# Designing a nanobody against antibiotic biosynthesis monooxygenase

The target is antibiotic biosynthesis monooxygenase from Propionibacteriaceae.

Target sequence: MSYQVIAQYRARPDTADQVAELLPRLAAASRTEAGCQAYTVNRDLEDTARFVIVETYRTAEDLATHRETEHFNEIAVGQIIPLLAHREVSAGQLDPV

Starting nanobody, numbered sequentially along the chain: QVQLQESGGGLVQAGGSLRLSCAASGNIYIILEMGWYRQAPGKEREFVASINYLGKTNYADSVKGRFTISRDNAKNTVYLQMNSLKPEDTAVYYCAVDILEGTVDEDEYNYWGQGTQVTVSS

Modelled complex:
């Protein structure tokens, strides 16, 4: 069974394009992790300040490893999160398909 | 659910010291920022100090040089060392945390403690 993270971000109106530039860099770096099975970034077509990130990891321990990486700390925590007006982040075990 | 447990408040003479602690427990996530706020009777709650998980600190001007914030990430605990206490430091001190998981708006903390009384006598 895998472990899923769903992050819902809303940028401030003046930072939405900056978040859109940063998220692909974070995704590309995250996909290099052995425990990262999927990392997708989605921009809302109607509310362009809103993004949904869906991440899948082999185990909860691999998610913990992801959150210790340089790219998570520098890009996600250091650059993206300060640009958000709102965030919702949830994680849980993914049911088999 | 996260619970915050504050300790270390009390009565102290002016010029004395106290150390506040606040431990976060429950569903343990990355704590992005931990902070202390205070509220004196008849006043608005005011910022005292914060520390992010990379160790960057911020202090209110009124406490710089006297108070030191620190955190122990292994214990999910934040500390406030308060030295050279003055009667105007008398307040209820609140611990607050910004946890990555959950829902939070900009410049808000998603969990707050119940507060601990600090009283500085002249």
């Amino acid at each position: 069974m895998s472990y899923q993270v769903i992050a819902q971000y809303r940028a401030r109106p003046d930072t939405a394009d900056q978040v859109a530039e940063l998220l692909p860099r974070l995704a590309a770096a995250s996909r290099t992790e052995a425990g990262c099975q999927a990392y997708t970034v989605n921009r809302d077509l109607e509310d362009t300040a809103r993004f949904v990130i869906v991440e899948t990891y082999r185990t909860a321990e691999d998610l913990a490893t992801h959150r210790e990486t340089e790219h998570f700390n520098e890009i996600a925590v250091g650059q993206i999160i300060p640009l958000l007006a709102h965030r919702e982040v949830s994680a849980g075990q993914l049911d088999p398909v | 659910q996260v619970q915050l447990q504050e300790s270390g408040g009390g009565l102290v003479q002016a010029g004395g010291s106290l150390r506040l602690s606040c431990a976060a427990s429950g569903n343990i996530y990355i704590i992005l920022e931990m902070g202390w706020y205070r509220q004196a009777p008849g006043k608005e709650r005011e910022f005292v100090a914060s520390i992010n998980y990379l160790g960057k600190t911020n202090y209110a001007d009124s406490v710089k040089g006297r108070f030191t914030i620190s955190r122990d990430n292994a214990k999910n605990t934040v500390y406030l060392q308060m030295n050279s206490l003055k009667p105007e430091d008398t307040a209820v001190y609140y611990c607050a945390v910004d946890i990555l998981e959950g829902t939070v708006d900009e410049d808000e903390y998603n969990y707050w403690g119940q507060g601990t009384q600090v009283t500085v006598s002249s």

All structures and outcomes reflect a computer model's assessment of the interface, unconfirmed by experiment.

## The loops facing target Arg67

Problem 1. What happens when the nanobody receives Ile30Trp in CDR1 with Leu100Gln and Glu101Gln in CDR3?

Solution. It ranks far lower, so the starting design remains the baseline. All three original residues pack against target Arg67, and Glu101 also forms a salt bridge with it. The variant cannot be placed reliably, perhaps because it gives up both charge pairing and hydrophobic packing around that arginine.

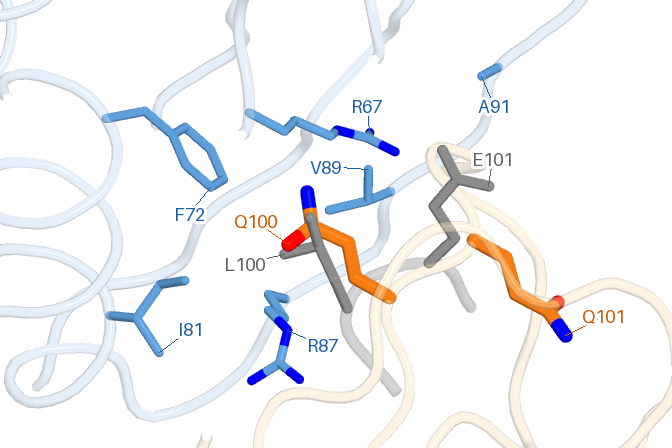
Leu100Gln and Glu101Gln overlaid on the baseline pose, with old side chains gray, new ones orange and target residues, including Arg67 and Val89, blue. The close-ups each come from a single predicted structure, whose polar contacts are dashed; the discussion ignores those that don't recur across predictions.

Problem 2. How do Leu32Asn in CDR1, Tyr53Arg and Leu54Ile in CDR2, and Glu101Asp fare together?

Solution. They are predicted to be helpful and become the baseline. Like the tyrosine, Arg53 hydrogen-bonds to target Asn73 and rests against Val77, but its long, positive side chain adds a salt bridge to target Glu68 and a hydrogen bond to the Arg67 backbone. Ile54 gains packing against target Asn73 and Val77, while Asp101 keeps the salt bridge to target Arg67.

These gains seem to outweigh the losses: Asn32 only grazes target Val77 and Ile81, Ile30 stops packing against target Arg67 and Phe72, and Leu100 loses its backbone hydrogen bond to target Arg87.

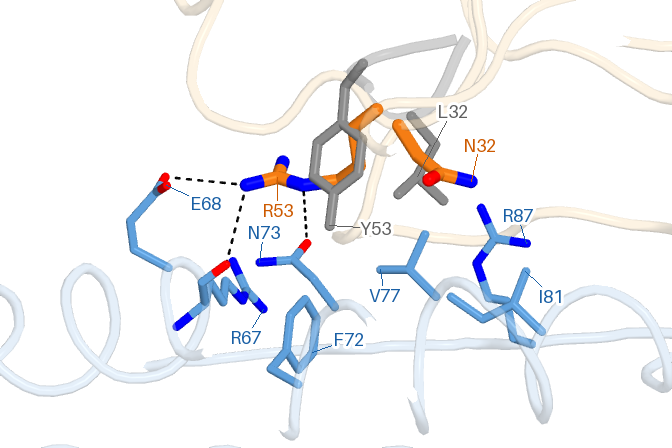
Tyr53Arg and Leu32Asn with target residues including Arg67, Glu68, Asn73 and Val77.

## The target strand and its surroundings

Problem 3. What follows from Glu33Ser in CDR1 with Ile99Thr and Thr103Val in CDR3?

Solution. The design ranks higher, and all three edits carry forward. Val103 packs against Glu88 on the target strand, which the baseline threonine only brushes; a methyl replacing a hydroxyl may suit that glutamate's carbon stem. Thr99 preserves a backbone hydrogen bond to target Arg87, and position 33 has no steady contact either way.

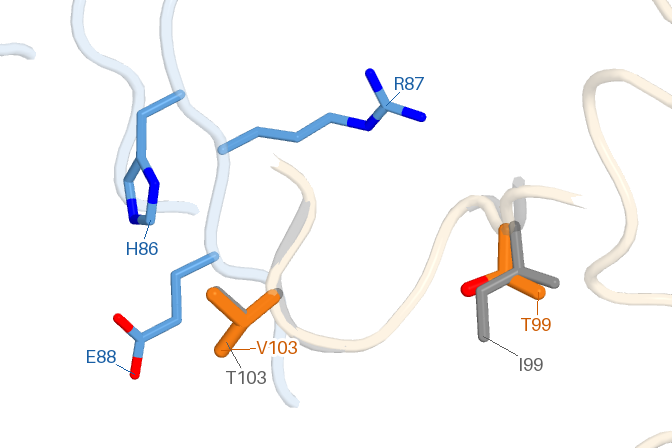
Thr103Val and Ile99Thr beside target His86, Arg87 and Glu88.

Problem 4. What is the effect of Arg53Lys with the CDR3 edits Asp98Ile and Asp105Glu?

Solution. The predicted effect is strongly negative, and the baseline stands. Lys53 keeps the arginine's hydrogen bonds but, despite its charge, loses the salt bridge to target Glu68. Nonpolar Ile98 gives up the one to target Arg87. These losses probably outweigh Glu105's added packing against target His86 and Leu100's restored backbone bond to target Arg87.

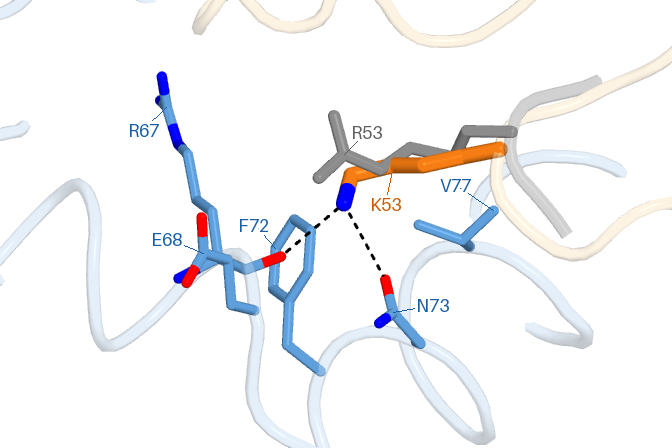
Arg53Lys among target Arg67, Glu68, Phe72, Asn73 and Val77.

Problem 5. How does the design respond to Tyr29Phe in CDR1 and Glu108Gly in CDR3?

Solution. The calculation favors this step, which sets a new baseline. The contacts do not explain why, since neither position steadily touches the target before or after. Elsewhere, binder Asp105 even loses its hydrogen bond to target His86, and binder Glu106 loses its salt bridge to target Arg12 and backbone bond to target Ala85.

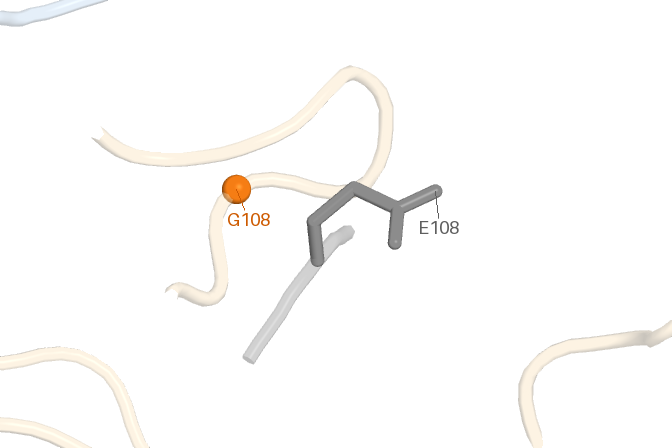
Glu108Gly, with no target residue near enough to draw.

## Side chains along the helices and strand

Problem 6. Where does Asn32Leu with Asp101Asn rank?

Solution. Far lower, so neither edit is kept. Asn32 only skims the target, whereas Asp101 pairs with target Arg67. The variant has no dependable placement, but losing that negative charge is a plausible cause.

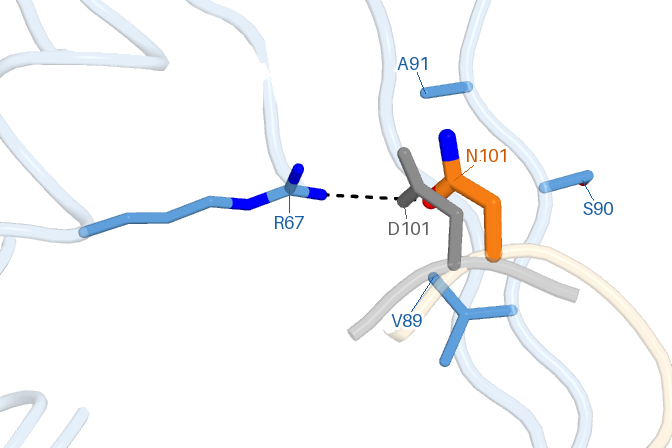
Asp101Asn near target Arg67, Val89, Ser90 and Ala91.

Problem 7. What do Arg53Leu, Leu100Arg, Val103Thr and Val104Asn do?

Solution. They are predicted to be very harmful and are dropped. In the baseline, Leu100 lies against target Arg67 and Phe72, and Val104 against target His86 and Arg87. The new arrangement is uncertain, but Arg100 would bring like charges together, Leu53 cannot form a salt bridge, and two packing valines become polar.

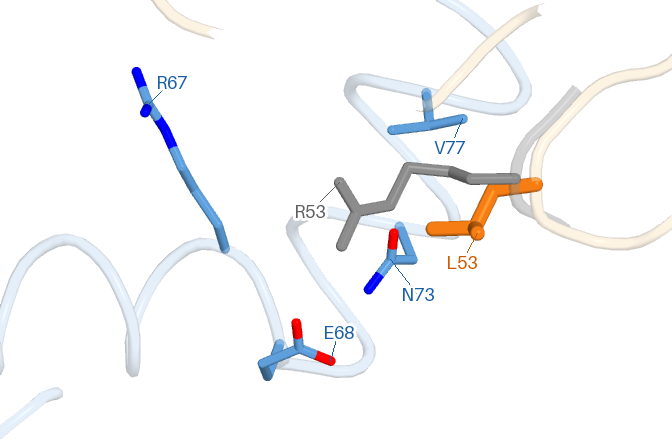
Arg53Leu overlaid on the baseline pose beside target Arg67, Glu68, Asn73 and Val77.

Problem 8. What comes of Ile30Leu with Val104Ile?

Solution. The variant is predicted to bind much more weakly, leaving the baseline unchanged. Ile30 hardly reaches target Arg67, while Val104 both packs and hydrogen-bonds through its backbone to target His86 and Arg87. An extra carbon might disturb that close fit, though there is no trustworthy pose to show it.

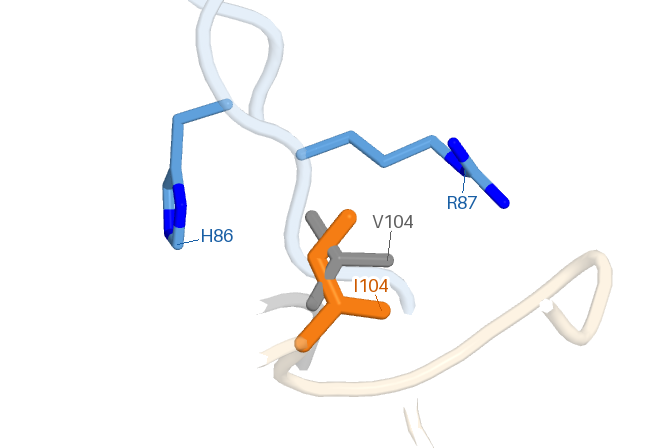
Val104Ile superimposed on the baseline pose at target His86 and Arg87.

Problem 9. How do Ile30Leu and Asn32Leu fare with Lys56Ile in CDR2?

Solution. They are strongly disfavored by the calculation and set aside. CDR1 actually gains packing: Leu30 against target Arg67, Leu32 against target Val77 and Ile81, and Phe29 against target Leu63 and Ala64. Position 56 still has no steady contact. However, Thr99 loses its backbone bond to target Arg87 and Leu100 leaves target Phe72, suggesting that closer CDR1 contact comes at CDR3's expense.

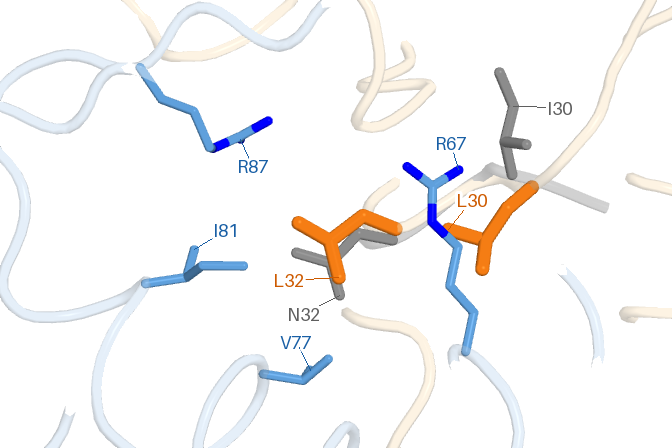
Asn32Leu and Ile30Leu with target Arg67, Val77, Ile81 and Arg87.

## CDR3 and the neighboring loops

Problem 10. What if Arg53Tyr, Thr99Ile, Asp101Glu and Val103Thr restore four starting residues?

Solution. The design ranks far below the baseline and is discarded. It has no reliable pose, but tyrosine cannot replace Arg53's salt bridge to target Glu68, and threonine may loosen the packing against target Glu88. Ile99 and Glu101 made their polar contacts in the starting design, so they are less obvious suspects.

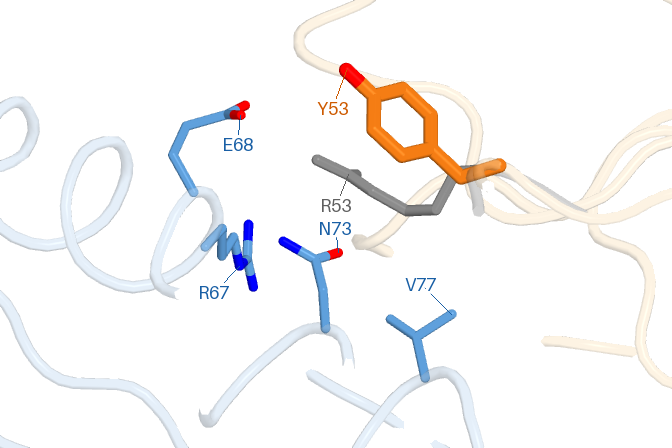
Arg53Tyr placed on the baseline pose near target Arg67, Glu68, Asn73 and Val77.

Problem 11. What is predicted for Leu100Val, Asp101Glu and Gly102Gln?

Solution. A large negative effect, so the baseline holds. Gly102 bonds backbone to backbone with target Val89, possibly in a conformation that suits only glycine. Valine may also fall short of target Phe72, and glutamate lengthens the side chain paired with target Arg67. With the variant's placement unresolved, these remain inferences.

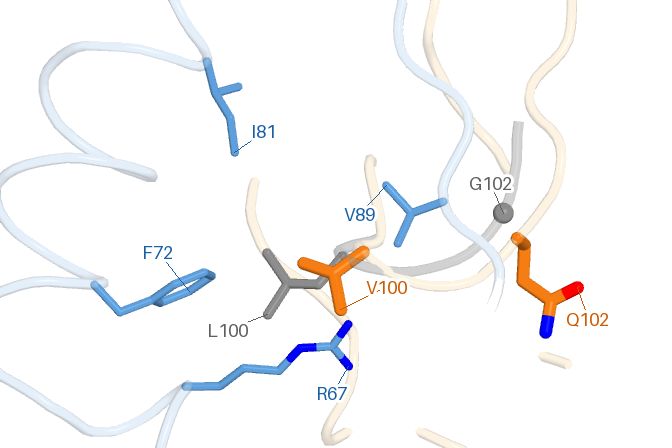
Leu100Val and Gly102Gln overlaid on the baseline pose with target Arg67, Phe72, Ile81 and Val89.

Problem 12. How does a step combining Thr99Asp, Leu100Trp and Val103Gln turn out?

Solution. It is predicted to be very harmful and is not adopted. The original residues contact target Arg87, Phe72 and Glu88, respectively, and their replacements cannot be located with confidence. Tryptophan may overfill leucine's space, while glutamine may lose valine's compact packing.

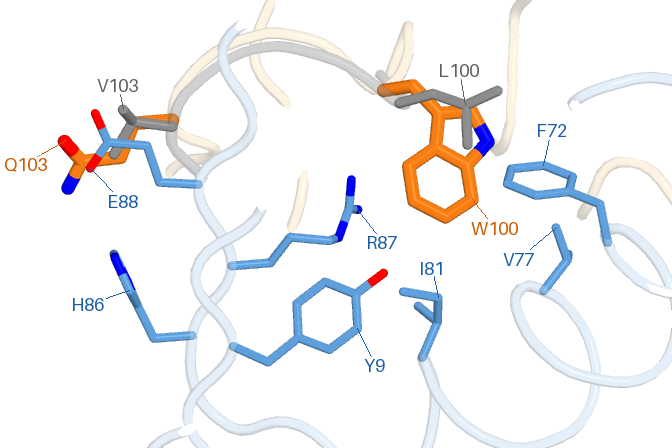
Leu100Trp and Val103Gln with target residues including Phe72, Arg87 and Glu88.

Problem 13. What about Asn32Trp, Asp98Trp, Gly102Leu and Gly108Ile?

Solution. Binding is predicted to be much weaker, and the baseline stays. Every edit adds bulk, and no convincing pose emerges. Losing Asp98's salt bridge to target Arg87 and crowding Gly102's bond to target Val89 are plausible causes; positions 32 and 108 have little or no contact to lose.

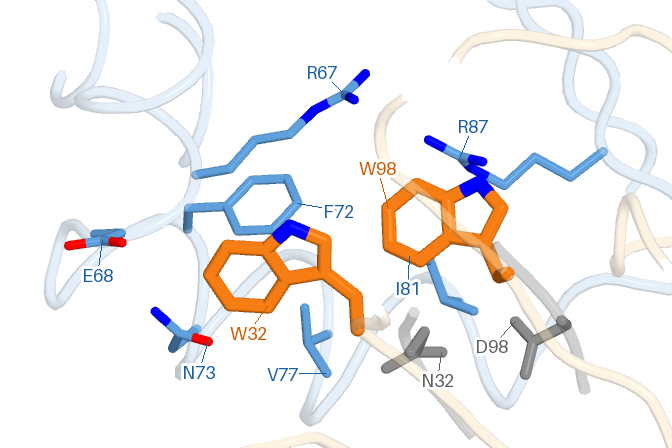
Asn32Trp and Asp98Trp with target residues including Val77, Ile81 and Arg87.

## Around target Arg67, Glu68 and Arg87

Problem 14. Where does Ile30Leu with Asp101Asn place the design?

Solution. It ranks far lower, and both edits are dropped. Leu30 packs more closely against target Arg67, but Asn101 offers that residue only a hydrogen bond in place of a salt bridge. Arg53's bond to the target Arg67 backbone and Thr99's to target Arg87 also disappear. Charge at position 101 appears important, although Ile30Leu could share the blame.

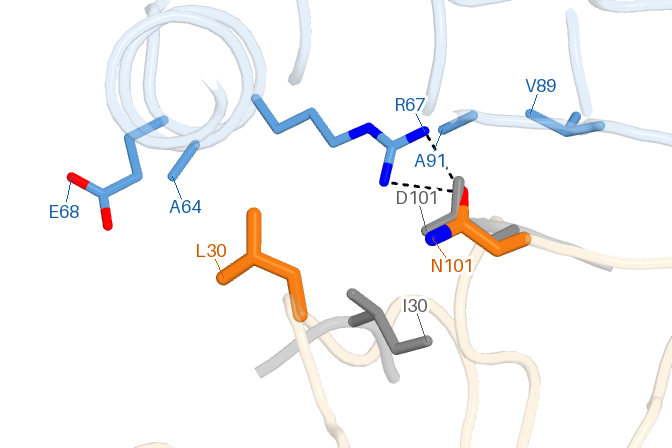
Asp101Asn and Ile30Leu with target residues including Arg67, Glu68 and Val89.

Problem 15. What results from Arg53Leu, Ile54Leu, Val104Thr and Asp105Gly?

Solution. The calculation strongly disfavors them, so none carries forward. Although the variant's position is uncertain, both sides of the site may suffer. CDR2 gives up Arg53's polar bonds and reshapes the side chain against target Asn73 and Val77, while Thr104 puts a hydroxyl where valine packs against the strand. Asp105 has no steady contact in the baseline.

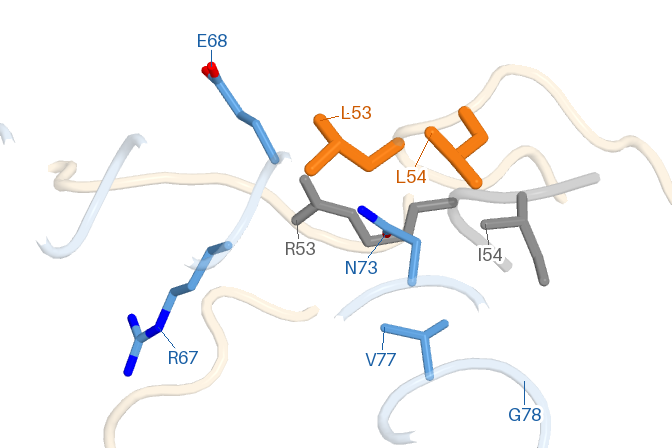
Arg53Leu and Ile54Leu with target residues including Glu68, Asn73 and Val77.

Problem 16. How do Arg53Asn, Asp98Tyr and Val103His compare with the baseline?

Solution. Their predicted effect is strongly negative, and the baseline is retained. The edits remove the charged partners of target Glu68 and Arg87 and put a ring where valine meets target Glu88. No dependable structure results, but step 4 points to the same salt bridges.

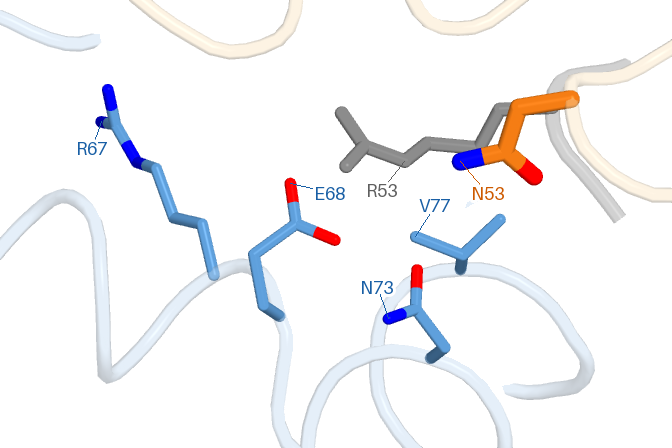
Arg53Asn superimposed on the baseline pose with target Arg67, Glu68, Asn73 and Val77.

Problem 17. What happens with Asp101Ser and Val104Arg?

Solution. The pair is predicted to be very harmful and is not kept. Serine cannot reproduce aspartate's salt bridge to target Arg67, and Arg104 would bring a positive charge to where valine packs against target Arg87. Either could be responsible, as the variant cannot be reliably positioned.

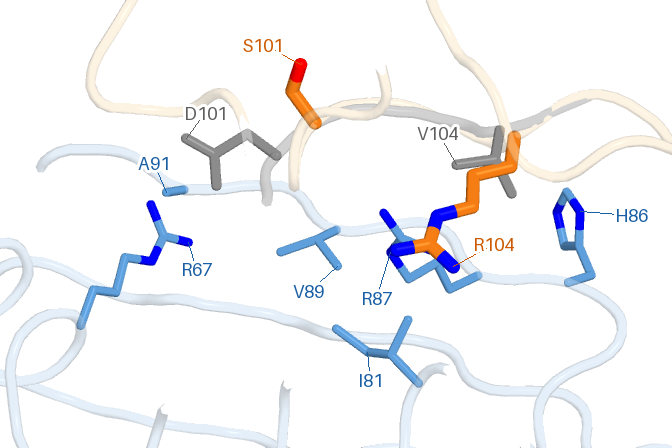
Val104Arg and Asp101Ser overlaid on the baseline pose with target residues including Arg67, His86 and Arg87.

## The whole interface

The best design comes from step 5 and ranks far higher than the start. It carries Tyr29Phe, Leu32Asn, Glu33Ser, Tyr53Arg, Leu54Ile, Ile99Thr, Glu101Asp, Thr103Val and Glu108Gly, and its interface is predicted with confidence.

Final sequence: QVQLQESGGGLVQAGGSLRLSCAASGNIFIINSMGWYRQAPGKEREFVASINRIGKTNYADSVKGRFTISRDNAKNTVYLQMNSLKPEDTAVYYCAVDTLDGVVDEDGYNYWGQGTQVTVSS

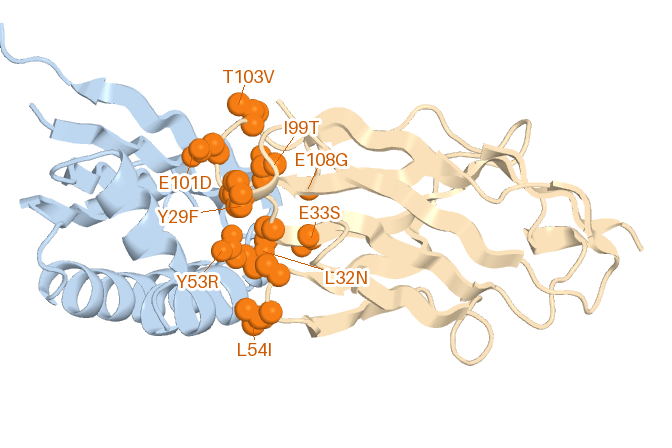
The final complex, with the target pale blue, the binder pale orange and side chains that differ from the start as orange spheres.

Because every step combines edits, no single residue's contribution is isolated. Taken together, the predictions favor matched charges: binder Arg53 for target Glu68, Asp98 for target Arg87, and Asp101 for target Arg67. They also favor moderately sized hydrophobic side chains, with binder Ile54 and Leu100 against the target's helical surface and Val103 and Val104 against its strand. The backbones of binder Thr99, Gly102 and Val104 secure CDR3 along target His86 to Val89.

The predictions disfavor combinations that neutralize those charges, replace Arg53 even with lysine, put arginine beside the target's arginines, or enlarge Gly102 or Val104. They also caution against extra CDR1 packing when it comes with lost CDR3 contacts.